The target is a bacterial DUF2442 domain-containing protein: MVAWKVESLRPLPGYRLEVTFADGLRGIVDLSDVPHVGVFASWADPAYFERVTVNPVTKTACWPNGEDVAPDAMYDEVKQRQASAA

The starting design is a 93-residue minibinder: MSLEEVAKKIERSIELAERIRESPSEEDKKELASLAEAVYKAVLAMGLPGIPATSALSFAERIKKSPNPDKDEVDYLIEVLELDYASVKELMQ

A model of the two together, with the target as the first chain:
């Protein structure tokens, strides 16, 4: 079982996601530092960012044009934030 | 880089990931990570829709850092690479 498969997510203001992973880990991922160029050019429109879903094959955040975010990197970010908060 | 070259790199990546799953080697891990990076850069530069290359690169780099990669993690990479391959082949039509 791979812990960092995304189970559910919710877009938040400011290019953030609330993500729940397969092992029950839940937290906030901040994507505000992603440049809106190339495959991410459509992110310049905040309404487009809100159209994120979980891809049923890759089990990670993906957007209508097919771009994704690496779920293991998101998992590491959430895990790091919670370790620091403890 | 052409779509055909991208598809060939993904195909090679799948072959390497399958070898790493059974018998990890540092040479194979390095080649896999190099291919994943090349595909990722091509996807960004060309603006290719529907190709989840970010996940493939991230997984390849994680595998490279592990002396004995978790087989479930390698299988997950293979699943993503197969989707990437199918997506590129669809764009080539």
């Amino acid at each position: 079982m791979v812990a960092w498969k995304v189970e559910s997510l919710r877009p938040l203001p400011g290019y953030r996601l609330e993500v729940t992973f397969a092992d029950g880990l839940r937290g906030i991922v901040d994507l505000s530092d992603v440049p809106h160029v190339g495959v991410f050019a459509s992110w310049a429109d905040p309404a487009y960012f809100e159209r994120v879903t979980v891809n049923p094959v890759t089990k990670t955040a993906c957007w209508p044009n097919g771009e994704d975010v690496a779920p293991d990197a998101m998992y590491d970010e959430v895990k790091q934030r919670q370790a620091s908060a403890a | 880089m052409s779509l055909e070259e991208v598809a060939k790199k993904i195909e090679r990546s799948i072959e390497l990931a399958e070898r790493i799953r059974e018998s990890p080697s540092e040479e194979d891990k390095k080649e896999l990570a190099s291919l994943a990076e090349a595909v990722y850069k091509a996807v960004l530069a060309m603006g290719l829709p529907g190709i989840p290359a970010t996940s493939a690169l991230s997984f390849a780099e994680r595998i490279k850092k592990s002396p004995n990669p978790d087989k479930d993690e390698v299988d997950y990479l293979i699943e993503v690479l197969e989707l990437d391959y199918a997506s590129v082949k669809e764009l080539m039509q």

The site is made largely of target loops. Binder Phe59, Arg62 and Tyr76 gather around target Trp4, with Arg62 also forming salt bridges to target Asp72 and Asp76. Binder Thr54 and Ser55, early in helix 3, hydrogen-bond to target Asp68, while the loop before them meets target Thr58, Asn65 and Asp68. All structures and binding changes here come from computational prediction, not measurement.

## Step 1: p.Pro52Gln

Binder Pro52, in the loop before helix 3, rests against target Thr58 and Asp68. Glutamine here is predicted to improve binding, and the variant becomes the current lead. Gln52 keeps that packing and adds hydrogen bonds to target Thr58 and Thr60, while binder Thr54 and Ser55 gain backbone hydrogen bonds to target Asp68. This richer polar network probably explains the gain.

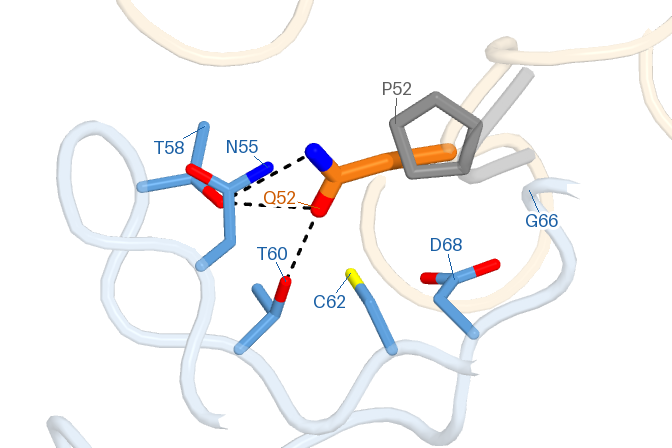
The p.Pro52Gln edit, with the old side chain gray, the new one orange, and target residues including Thr58, Thr60 and Asp68 blue. The close-ups each come from a single predicted structure, whose polar contacts are dashed; some don't hold up in repeat predictions, and the text doesn't count them.

## Step 2: p.Gly50Ala

In the same binder loop, Gly50 only grazes target Asn65 and Gly66. The alanine variant is a much poorer predicted binder. It cannot be placed reliably on the target, so no contacts explain the cost of the added methyl group.

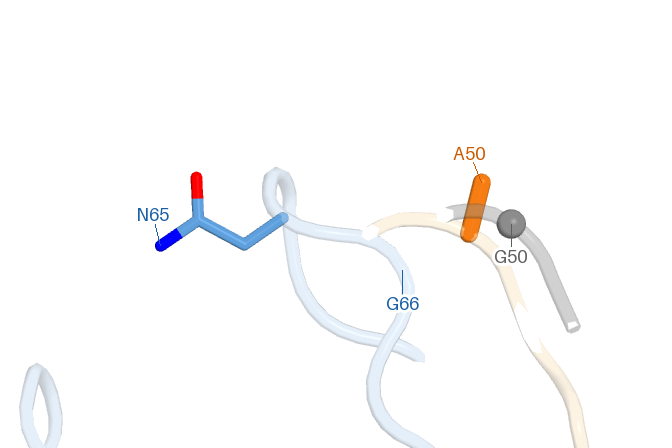
The p.Gly50Ala edit beside target Asn65 and Gly66.

## Step 3: p.Gly50Leu

Leucine replaces the same glycine at the edge of target Asn65 and Gly66. Predicted binding is essentially unchanged, and the current lead keeps glycine. Leu50 makes a backbone-to-backbone hydrogen bond with target Asn65, and binder Tyr76 reaches target Pro71, but binder Leu44 leaves target Val39. These changes may cancel out.

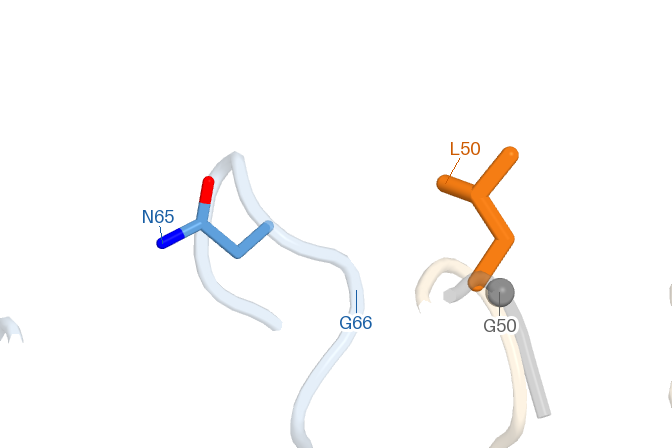
The p.Gly50Leu edit beside target Asn65 and Gly66.

## Step 4: p.Glu79Gln

Binder Glu79, on helix 4, makes only marginal contact with target Lys5 and Val57. The edit is predicted to strengthen binding and is carried forward. Gln79 hydrogen-bonds to the backbone of target Val57, probably because its amide can donate to a carbonyl, which a charged carboxylate cannot do.

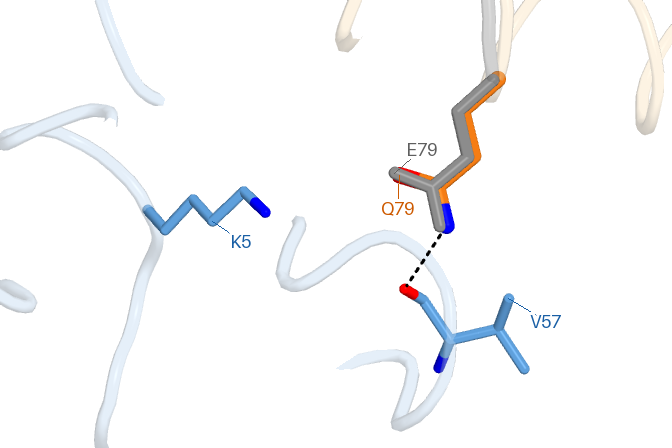
The p.Glu79Gln edit with target Lys5 and Val57.

## Step 5: p.Thr54Phe

Binder Thr54 lies against target Asp68 and hydrogen-bonds to it. Phenylalanine is predicted to impair binding severely. The ring contacts target Val39, Phe40 and Asp68, but this position's hydrogen bonds vanish, as does packing between binder Gln52 and target Cys62 and between binder Leu83 and target Val57. Added hydrophobic contact apparently cannot replace the polar anchor.

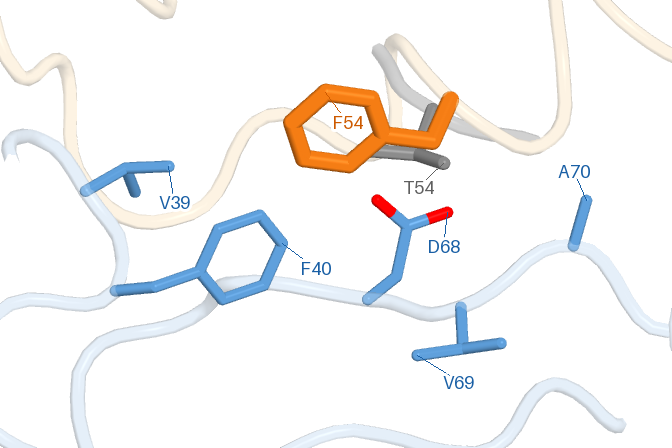
The p.Thr54Phe edit near target Val39, Phe40 and Asp68.

## Step 6: p.Tyr76Lys

On helix 4, binder Tyr76 nestles among target Val2, Trp4, Lys5 and Thr58 and hydrogen-bonds to the target backbone at Thr58 and Lys59. Lysine gives a far poorer predicted binder, with no dependable arrangement of the complex. A flexible cation probably cannot reproduce the ring's broad packing, and it may be repelled by target Lys5.

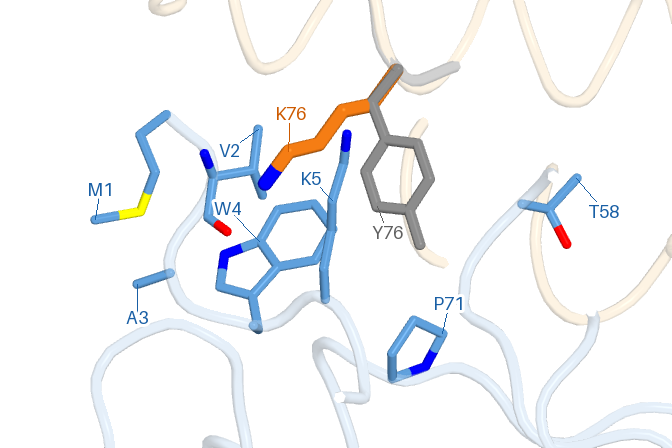
The p.Tyr76Lys variant laid onto the current lead's pose, near target Val2, Trp4, Lys5 and Thr58.

## Step 7: p.Phe59Lys

Binder Phe59, on helix 3, covers target Trp4, Pro71 and Asp72. Lysine is predicted to weaken binding greatly, and the binder's placement becomes uncertain. Despite the nearby acid, the tryptophan and proline rings seem to need a nonpolar partner.

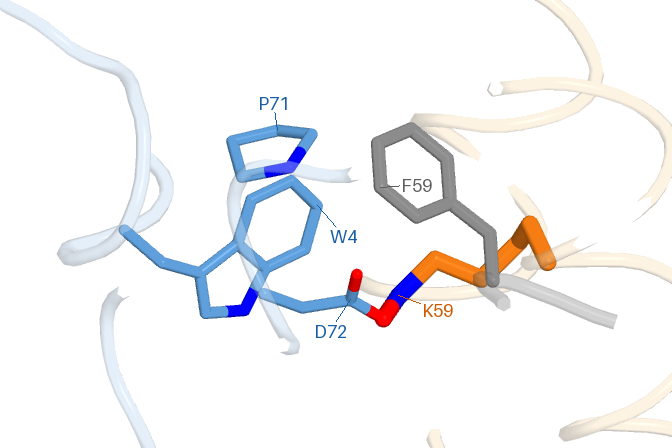
The p.Phe59Lys edit with target Trp4, Pro71 and Asp72.

## Step 8: p.Ala53Leu

At the start of helix 3, binder Ala53 just brushes target Asp68. Leucine is predicted to impair binding, so alanine stays. Leu53 itself gains no contact, while binder Thr54 picks up target Val69 and Ala70 and binder Gln52 loses target Cys62. The extra bulk may shift its neighbours unfavorably.

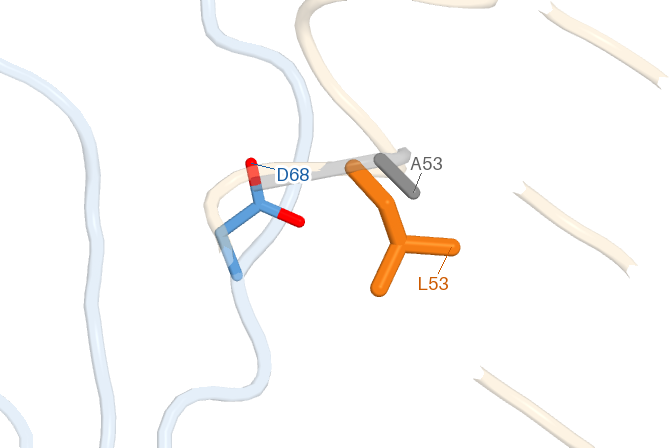
The p.Ala53Leu edit beside target Asp68.

## Step 9: p.Gly50Asn

Binder Gly50, still in faint contact with target Asn65 and Gly66, becomes asparagine. This variant is a better predicted binder and takes over as the current lead. Asn50 forms a main-chain hydrogen bond with the backbone of target Asn65, and binder Leu44 gains contact with target Phe40. Leucine made the same bond without benefit, though before p.Glu79Gln, so that bond alone does not explain the result.

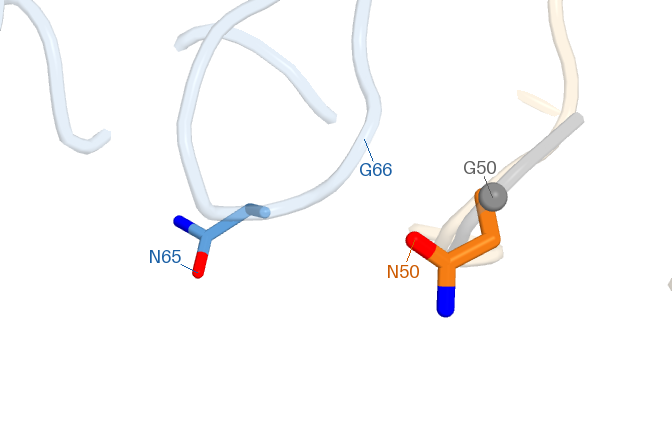
The p.Gly50Asn edit beside target Asn65 and Gly66.

## Step 10: p.Arg62Ile

Binder Arg62, on helix 3, leans on target Trp4, pairs with the charges of target Asp72 and Asp76, and hydrogen-bonds to the backbone of that same Asp72. Isoleucine is predicted to weaken binding sharply. No trustworthy complex emerges, plausibly because a short, neutral side chain leaves the acidic patch without a partner.

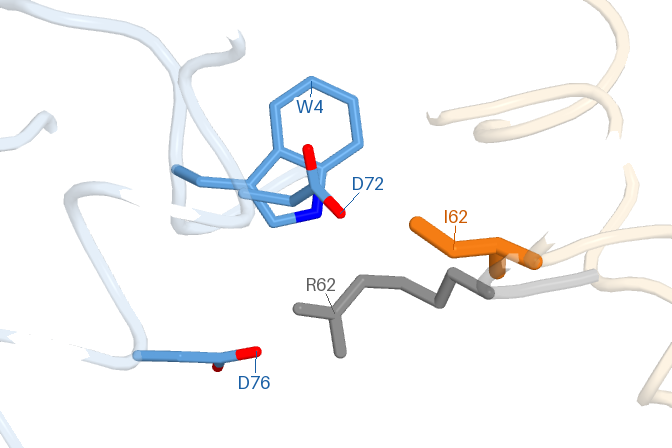
The p.Arg62Ile edit with target Trp4, Asp72 and Asp76.

## Step 11: p.Gln52Pro

This edit restores the starting proline in place of binder Gln52, which hydrogen-bonds to target Thr58 and Thr60 and touches target Cys62 and Asp68. The result is a much poorer predicted binder. Proline retains only the contact with target Asp68, supporting the idea that glutamine's reach and hydrogen bonds secure this loop.

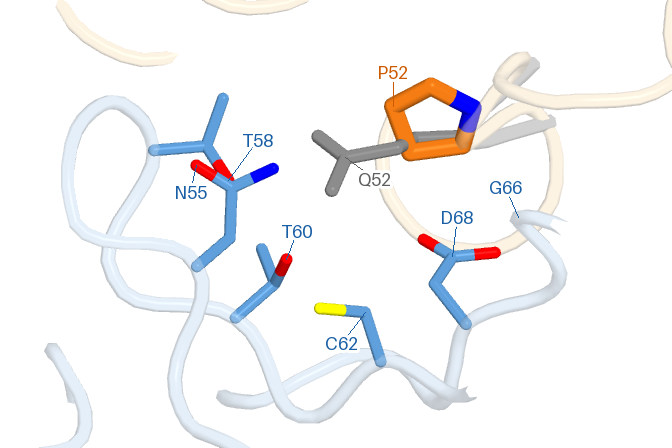
The p.Gln52Pro edit near target Thr58, Thr60, Cys62 and Asp68.

## Step 12: p.Leu83Ile

Binder Leu83, on helix 4, skims target Val57 and Thr58. Isoleucine leaves predicted binding about the same and is not adopted. It does settle against target Val57, but this peripheral contact seems to add little.

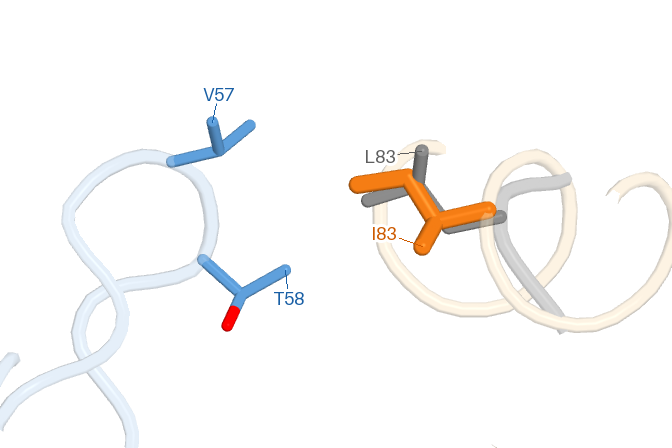
The p.Leu83Ile edit beside target Val57 and Thr58.

## Step 13: p.Phe59Met

Methionine replaces the binder ring that sits on target Trp4, Pro71 and Asp72. The edit is predicted to impair binding substantially. Met59 keeps target Trp4 and Asp72 but misses Pro71. Binder Tyr76 loses target Lys5 and Lys59, and binder Gln52 loses target Cys62, although binder Gln79 gains packing against target Val57. Together with the lysine result, this suggests that ring shape matters beyond hydrophobicity.

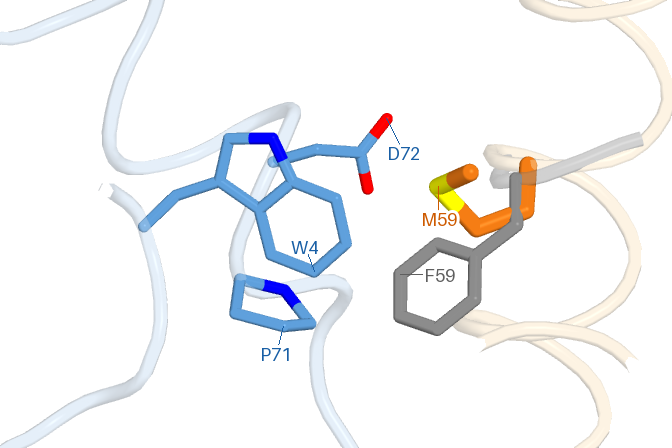
The p.Phe59Met edit with target Trp4, Pro71 and Asp72.

## Step 14: p.Gln52Asp

Aspartate replaces binder Gln52 among target Thr58, Thr60, Cys62 and Asp68. It is predicted to weaken binding. The hydrogen bonds to the threonines survive, but the new carboxylate sits close to target Asp68. Charge repulsion probably causes the loss, while the retained bonds may explain why it is milder than with proline.

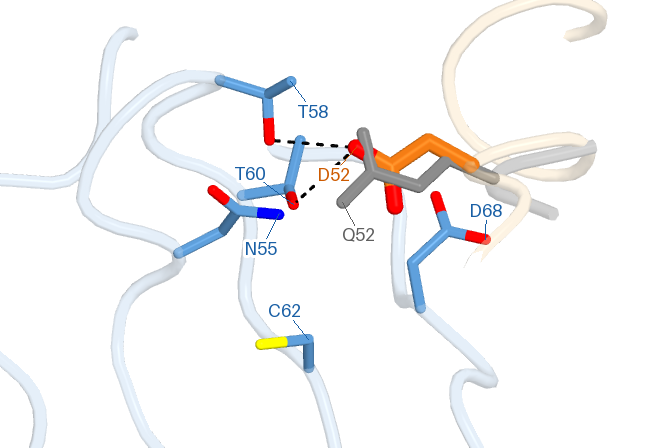
The p.Gln52Asp edit near target Thr58, Thr60 and Asp68.

## Step 15: p.Tyr76Arg

Binder Tyr76, which bridges the target's N-terminal residues and its backbone at Thr58 and Lys59, becomes arginine. The variant is a far poorer predicted binder, and its position on the target is unresolved. As with lysine, a positive side chain beside target Lys5 appears to be no substitute for the aromatic ring and its hydroxyl.

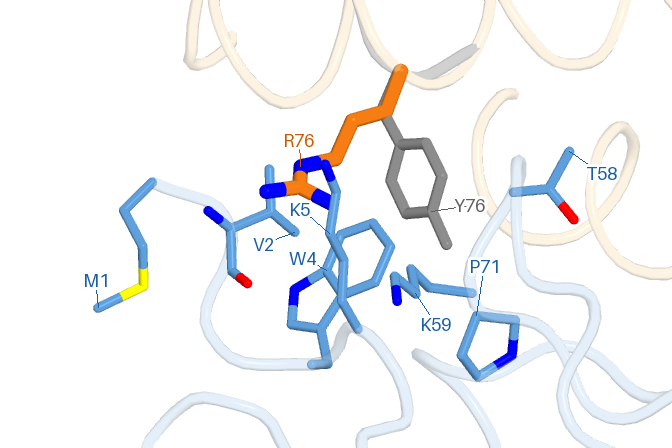
The p.Tyr76Arg variant laid onto the current lead's pose, near target Trp4, Lys5, Thr58 and Lys59.

## Step 16: p.Ile51Pro

Binder loop residue Ile51 scarcely contacts target Gly66 and Asp68. Proline is predicted to weaken binding greatly. Its own contacts are equally faint, but binder Gln52 loses target Cys62. Proline restricts the backbone and removes an amide hydrogen, so it may distort the loop that positions the glutamine.

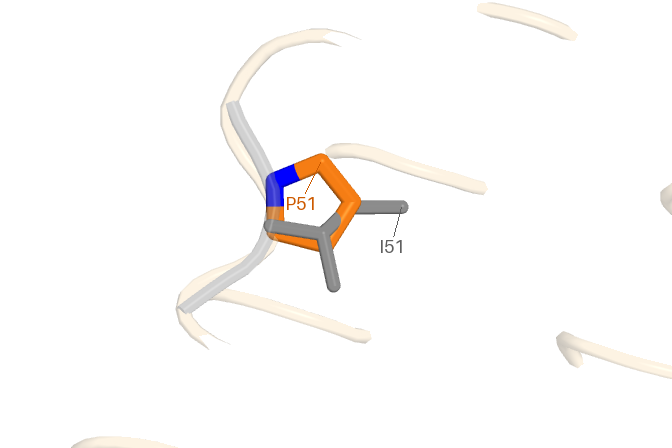
The p.Ile51Pro edit, with no target residue near enough to draw.

## The resulting design

The best design combines p.Gly50Asn + p.Pro52Gln + p.Glu79Gln: MSLEEVAKKIERSIELAERIRESPSEEDKKELASLAEAVYKAVLAMGLPNIQATSALSFAERIKKSPNPDKDEVDYLIQVLELDYASVKELMQ

It is a much better predicted binder than the start, and its interface is modelled with confidence.

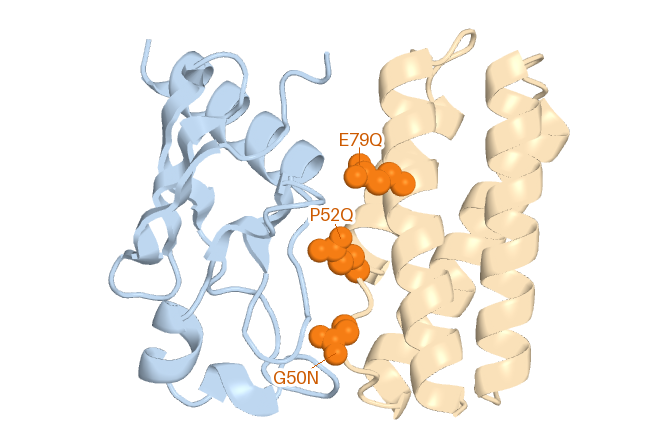
The whole final complex, with the target pale blue, the binder pale orange and the side chains changed from the start as orange spheres.

The predictions favor an aromatic core around target Trp4, supplied by binder Phe59 and Tyr76, with binder Arg62 alongside to meet target Asp72 and Asp76. Target Asp68 suits small hydrogen-bonding partners such as binder Thr54 and Ser55, though the serine is untested. Neutral amides do well around these anchors: binder Gln52 for target Thr58 and Thr60, binder Gln79 for the backbone of target Val57, and, for less clear reasons, binder Asn50 beside target Asn65.

On the binder, the predictions argue against trading either aromatic ring for a flexible chain or the arginine for a short hydrophobe. They also disfavor bulky residues at 53 or 54, an acid at 52, proline at 51 or 52, and alanine at 50. Binder position 83 accepts either leucine or isoleucine.